Substitutions in a nanobody against a Neisseria phage associated protein

The target, a phage associated protein from Neisseria (possibly one domain of it): MKMIARVTGMKRSKGITEKGQSYDSTKLFIEIQFPESQDMCGFATQEFTYGTYENYEKLLASGVKMPFKAEIDFDFVTTGKVVKQIVTNVVPVFEKPKNS

The starting nanobody, numbered sequentially along the chain: QVQLQESGGGLVQAGGSLRLSCTASGRTFSIYIVGWFRQAPGKDREFVAAINAFLGLTDNAGSVKGRFTISRDNAKNTVYLQMNSLKPEDTAVYYCAAVGISLSPDGYEFDYWGQGTQVTVSS

Structure prediction before any mutation:
């Protein structure tokens, strides 16, 4: 699923937990509009996984500054009783490639 | 505290359709991912479909793709499961479930569960 959304932050982490499990990710913090109801409105920032640790630097190298708008591809996967929210692609909206 | 109530179950002939409803009450702002699970006699509970209430993003189990559609009505705090082309193998108790405010770095657990509604598909 694609939509235009505002990315307000990101972080990366890579290492091994105390139990020896490796972790390697980039996290994006994205403003998501609340569904309108009597009990909620506006936006909440949600955390999404965007690939590995390396995607942090790739995104910075593209020239973005926080916060920025992008066309974002969202997905989520359910395994057992766990749901994982992910981003599969990020294309900044206000920076179009020049013909080169 | 979130309370989930399923409705719309029943008996239907193979090839028929049913629409299940799941209505949430209590802390509705903490329910942004809602799912349907089912459990047939003698089998483990299995995932059927899920929706992110904020994004409208959906996921379906392979066994129900093209036949079942999950949707939402946020004004009523209700999630629907439209079940078409029903088969006897779809006979099960269907449970609505919701994620809470989870601290998991890589995922969310379904913490809240309804009591279930029986769906029986006769041949």
């Amino acid at each position: 699923m694609k939509m235009i959304a505002r990315v307000t932050g990101m972080k990366r982490s890579k290492g091994i937990t105390e139990k020896g499990q490796s972790y390697d990710s980039t996290k994006l913090f994205i403003e998501i509009q609340f569904p309108e109801s009597q009990d909620m409105c506006g936006f909440a920032t949600q955390e999404f996984t965007y690939g590995t640790y390396e995607n942090y630097e790739k995104l910075l190298a593209s020239g973005v500054k926080m916060p920025f708008k992008a066309e974002i591809d969202f997905d989520f996967v359910t395994t057992g009783k766990v749901v994982k929210q992910i981003v599969t692609n990020v294309v900044p909206v206000f920076e179009k490639p020049k013909n080169s | 505290q979130v309370q989930l109530q399923e409705s719309g179950g029943g008996l239907v002939q193979a090839g028929g359709s049913l629409r299940l409803s799941c209505t949430a009450s209590g802390r509705t702002f903490s329910i942004y991912i809602v799912g349907w699970f089912r459990q047939a006699p003698g089998k483990d509970r299995e995932f059927v479909a899920a929706i992110n209430a904020f994004l409208g993003l959906t996921d379906n189990a392979g066994s129900v793709k093209g036949r079942f559609t999950i949707s939402r009505d946020n004004a009523k705090n209700t999630v629907y499961l439209q079940m078409n082309s029903l088969k006897p193998e779809d006979t099960a108790v269907y449970y609505c479930a919701a994620v809470g405010i989870s601290l998991s770095p890589d995922g969310y657990e379904f913490d809240y569960w309804g009591q279930g509604t029986q769906v029986t598909v006769s041949s």

All structures and binding outcomes here were computed, not measured.

The first variant put A53->R and L57->A into the nanobody's CDR2 and P105->S into CDR3. Predicted affinity was lower than for the starting design, which remained the reference. No reliable pose emerged, but L57 had rested against target M1, F74, D75 and F76, and alanine probably covered too little of that largely hydrophobic patch.

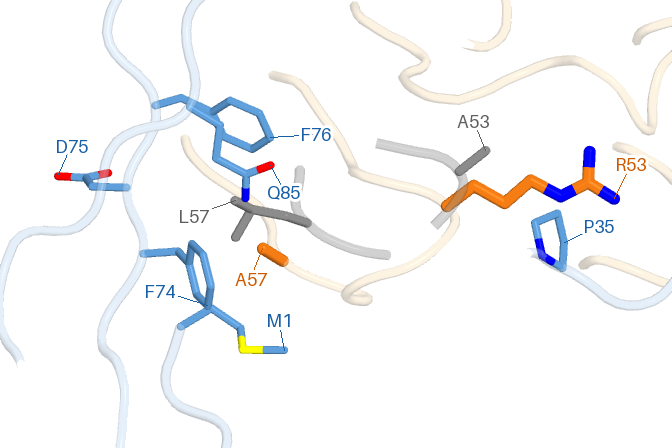
L57->A and A53->R near target M1, P35 and F74 to F76, with old side chains gray, new ones orange and target residues blue. In every panel, a dashed line is a polar contact in that particular model; the description keeps to bonds found in a majority of the models.

Y108->F, in CDR3, left predicted affinity about the same. Y108 had paired its backbone with target V83 and leaned on Q85. Neither contact should need the hydroxyl, though the variant's pose was too uncertain to check.

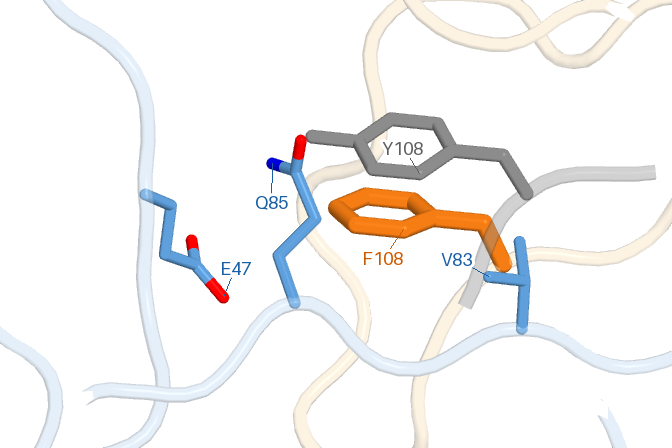
Y108->F beside target E47, V83 and Q85.

With Y32->W in CDR1, predicted affinity was again essentially unchanged. Tryptophan lay against target Q46 just as tyrosine had, so the larger ring apparently found little more to do.

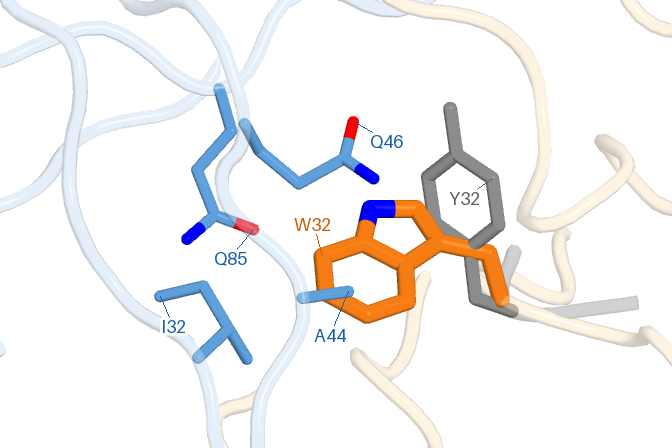
Y32->W beside target I32, A44, Q46 and Q85.

Combining L57->V and D59->G in CDR2 with D106->E in CDR3 made no appreciable difference to predicted affinity. Glycine removed a side chain that had touched target F76 and hydrogen-bonded to the T78 backbone, but without a trustworthy pose, any compensation went unseen.

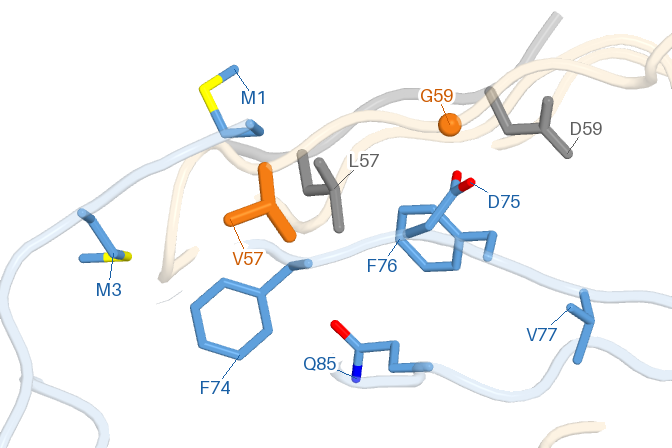
L57->V and D59->G near target M1 and F74 to V77.

A50->L, D59->I and Y108->S together also left predicted affinity level. In CDR2, L50 reached target T78 as well as F76, while I59 kept the F76 contact and gave up the hydrogen bond. S108 still paired with the backbone of target V83, so that pairing did not require a ring.

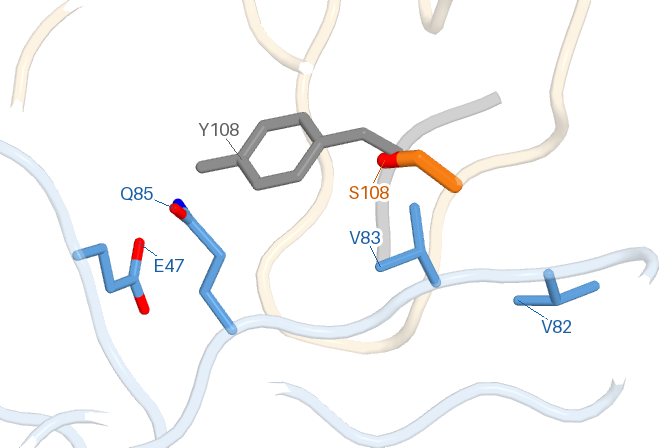
Y108->S beside target E47, V82, V83 and Q85.

The CDR2 substitutions N52->H, L55->I and D59->P lowered predicted affinity and gave no dependable pose. N52 and D59 had hydrogen-bonded to target Q85 and T78, and L55 had sat among target I32, F48 and F74. Disturbing both polar anchors was a plausible cause.

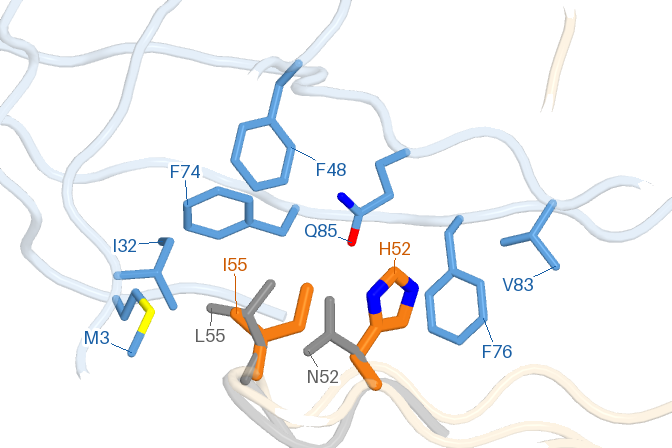
L55->I and N52->H, laid onto the reference pose, near target I32, F48, F74 and Q85.

Predicted affinity was lower with F54->E in CDR2 plus D106->M and E109->D in CDR3. The pose was unresolved. The CDR3 residues had only grazed the target, whereas F54 had lain against target I32, F34, P35 and Q46, a largely nonpolar site likely to disfavor a carboxylate.

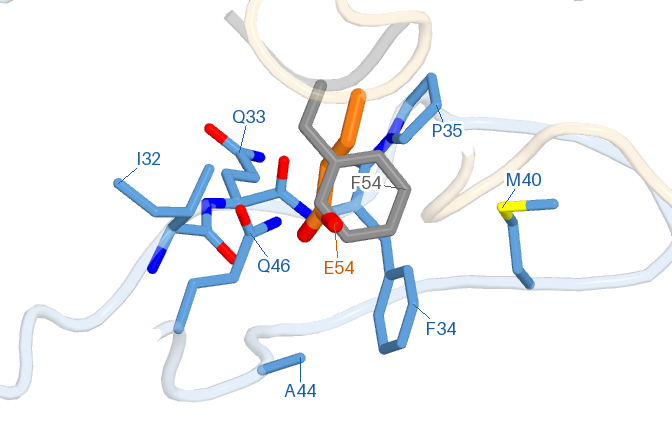
F54->E, laid onto the reference pose, near target I32 to P35 and Q46.

Pairing F54->Y with G56->L also gave lower predicted affinity, with no settled pose. Tyrosine kept the ring, but its hydroxyl may have fitted poorly. Alternatively, G56, which only brushed target M1, may have supplied flexibility that CDR2 needed.

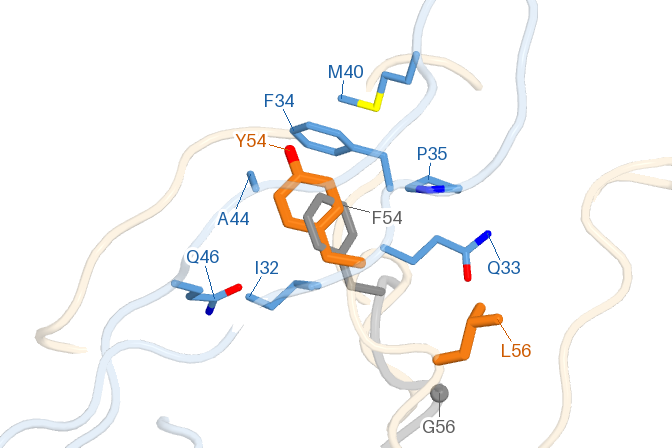
F54->Y and G56->L near target I32 to P35, A44 and Q46.

For I51->V, F54->L and D106->G, predicted affinity fell and the pose was again uncertain. I51 and D106 had been marginal contacts, so suspicion rested on trading the broad ring beside target F34 and P35 for a smaller aliphatic group.

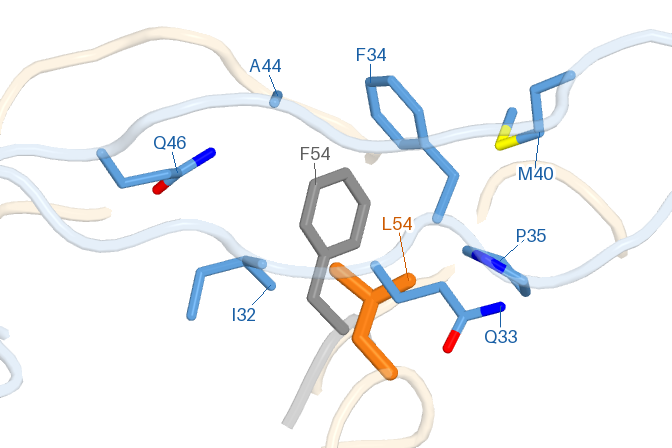
F54->L near target I32 to P35, A44 and Q46.

A50->L on its own lowered predicted affinity, leaving no credible pose. Alanine had fitted against target F76. Leucine might have crowded it, but had been tolerated alongside D59->I and Y108->S, so its cost seemed to depend on context.

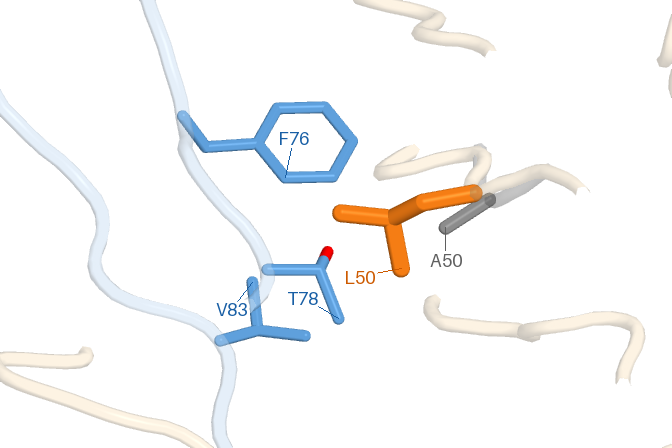
A50->L, laid onto the reference pose, beside target F76, T78 and V83.

F54->M with T58->S, both in CDR2, came out lower in predicted affinity, also without a firm pose. T58 had scarcely reached target F76, so the likelier cause was a flexible methionine standing in poorly for the flat ring. The reference was still the starting design.

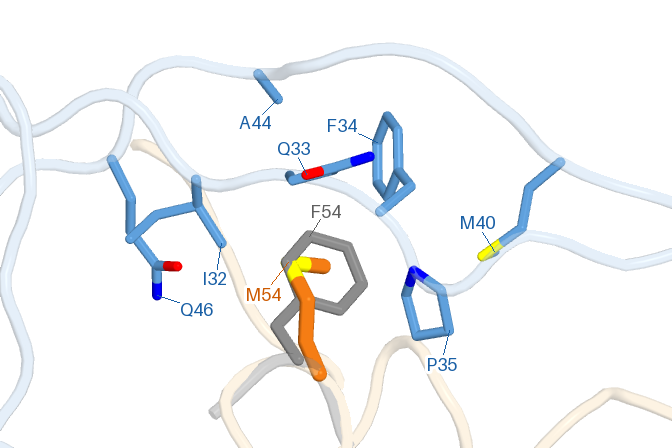
F54->M near target I32 to P35, A44 and Q46.

Y32->L, A53->R and L55->I together gave higher predicted affinity, and this variant became the reference. L32 drew back from target Q46, and R53 only skimmed target P35 and M40. I55 kept target I32 and F74, exchanging F48 for M1 and M3. That repacking may have helped, though R53 and I55 had each appeared in variants with lower predicted affinity, and no substitution was isolated.

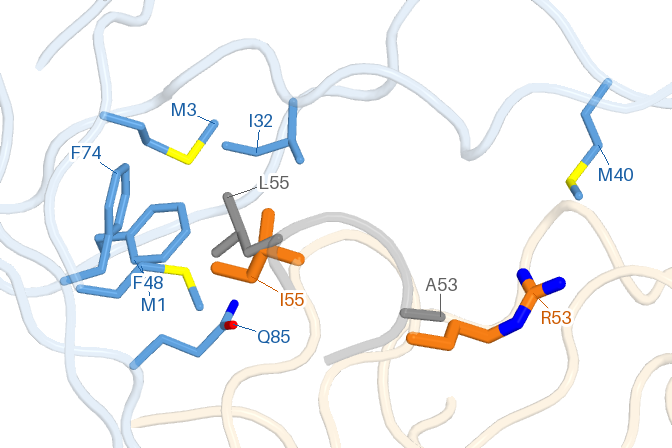
L55->I and A53->R near target M1, M3, I32, M40, F48 and F74.

Adding F54->W in CDR2 and G107->T in CDR3 raised predicted affinity further, and both were carried forward. The indole retained target I32, F34 and P35 and extended to Q33, A44 and Q46, while T107 settled against target V82. A broader aromatic face seemed to suit the site, although threonine may have shared the credit.

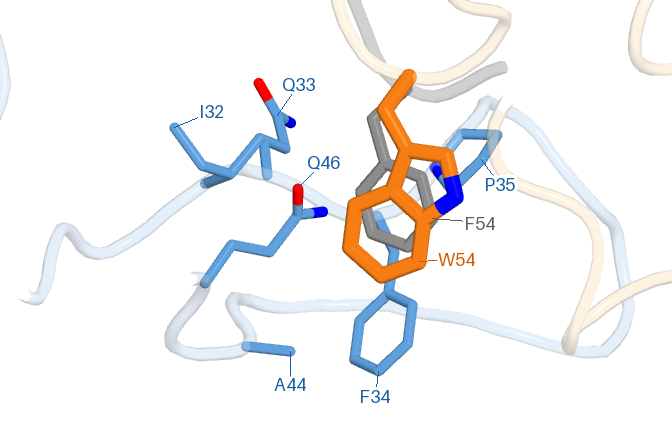
F54->W with target I32 to P35, A44 and Q46.

I55->F, L57->S and P105->E yielded lower predicted affinity than this reference. F55 spread further over the target's hydrophobic patch, reaching M1, I32 and F48, and binder D106 gained hydrogen bonds. However, S57 lost target M1 and F74 and hardly met D75 or F76. A small polar residue there probably cost more than was gained.

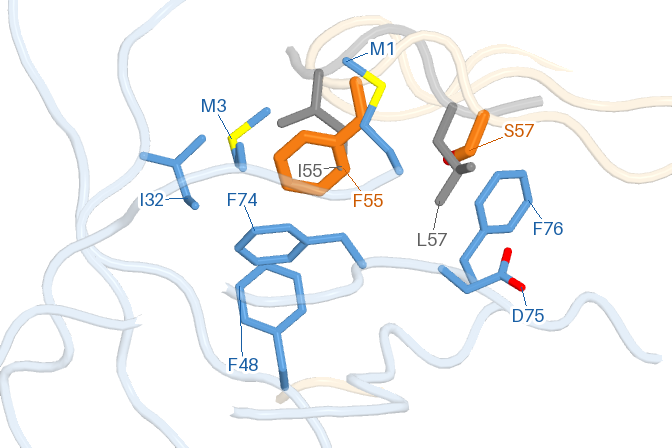
I55->F and L57->S near target M1, M3, I32, F48 and F74 to F76.

With F29->Y in CDR1 and S104->A and F110->P in CDR3, predicted affinity was much lower. Y29 still met target M40, and position 104 stayed peripheral. F110 had lain against target K81 and V83 and hydrogen-bonded backbone to backbone with K81. Proline, which has no amide hydrogen, lost that bond and nearly all the packing, making it the likeliest culprit.

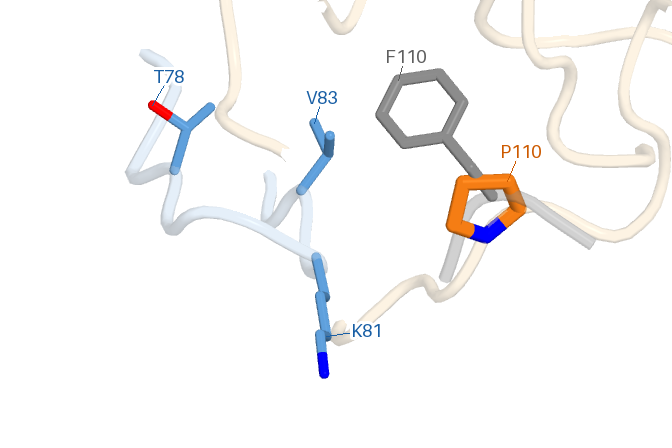
F110->P beside target T78, K81 and V83.

The CDR3 pair Y108->W and F110->R reduced predicted affinity. The pose shifted, and the backbone bonds to target V83 and K81 both disappeared. W108 still touched V83, but R110 found no stable partner, perhaps because its charge was unwelcome beside K81.

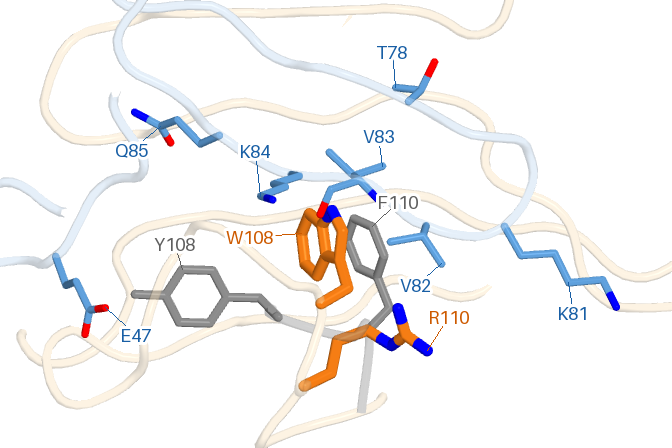
Y108->W and F110->R near target T78 and K81 to Q85.

L57->V alone gave much higher predicted affinity and set a new reference. Valine kept target M1, D75 and F76 but released F74, while binder I55 gained target F48 and CDR3 adjusted its contacts. The shorter, branched side chain may have let the loops seat better, though the contacts did not explain so large an effect. Its earlier neutral result had come with other substitutions and a different reference.

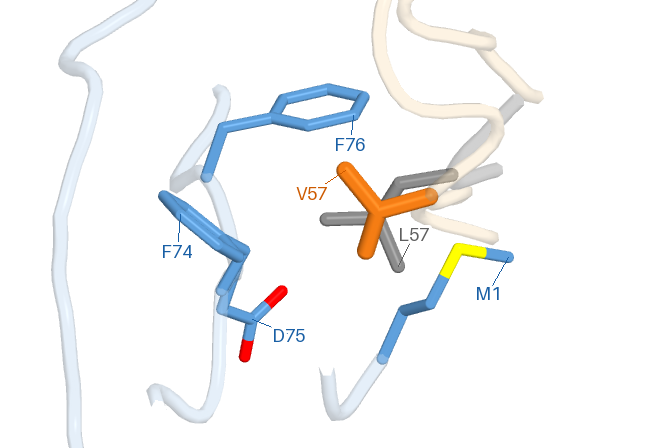
L57->V beside target M1, F74, D75 and F76.

Predicted affinity dropped sharply with L32->V in CDR1 plus I51->V and G56->T in CDR2. V32 lost the contact leucine now made with target Q85, V51 stayed marginal, and T56 pressed on target M1. Binder D59 lost its hydrogen bonds to target T78 and sat near the like-charged D75, suggesting that CDR2 had been displaced.

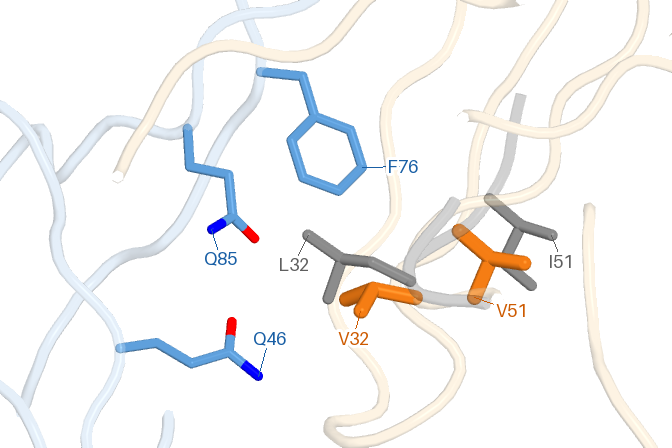
L32->V and I51->V near target Q46, F76 and Q85.

I33->M, R53->D and T107->S, one in each CDR, made predicted affinity far lower and left no convincing pose. R53 and T107 had been making only light contact, whereas I33 had bridged target F76 and V83. Losing its compact shape may have mattered, but so may the charge reversal at 53.

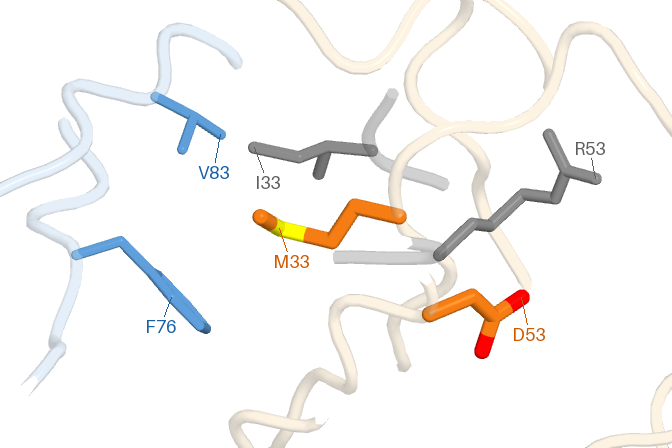
I33->M and R53->D near target F76 and V83.

The best design was therefore the L57->V variant, which also carried Y32->L, A53->R, F54->W, L55->I and G107->T. Its predicted affinity was much higher than at the start, and its interface was confidently modelled.

Its sequence: QVQLQESGGGLVQAGGSLRLSCTASGRTFSILIVGWFRQAPGKDREFVAAINRWIGVTDNAGSVKGRFTISRDNAKNTVYLQMNSLKPEDTAVYYCAAVGISLSPDTYEFDYWGQGTQVTVSS

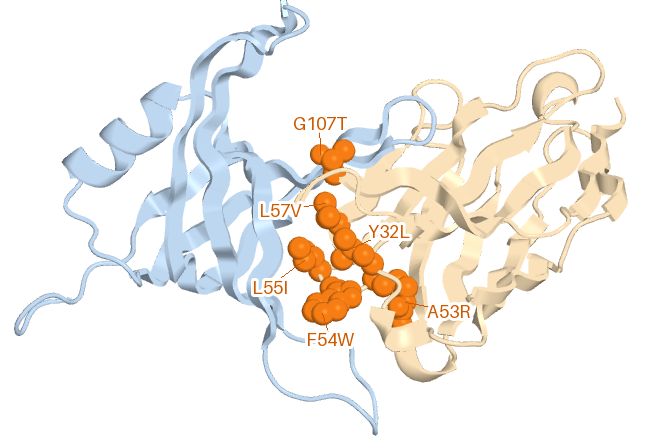
The whole final complex, with the target pale blue, the binder pale orange and side chains differing from the start as orange spheres.

The predictions favored a hydrophobic CDR2: tryptophan at 54 against target I32 to P35 and A44, isoleucine at 55 among target M3, I32, F48 and F74, and valine at 57 on target M1, D75 and F76. Only the valine's benefit was shown in isolation. Binder I33 and a small A50 also met target F76, with N52 and D59 hydrogen-bonding to target Q85 and T78.

In CDR3, the favored design paired the backbones of D106, Y108 and F110 with target Q85, V83 and K81, and formed salt bridges from D106 to target K27 and from E109 to target K81. Position 108 appeared tolerant of phenylalanine or serine. Mostly on the evidence of combined substitutions, the predictions argued against proline or arginine at 110, charged or non-aromatic residues at 54, alanine or serine at 57, and replacing the glycine at 56.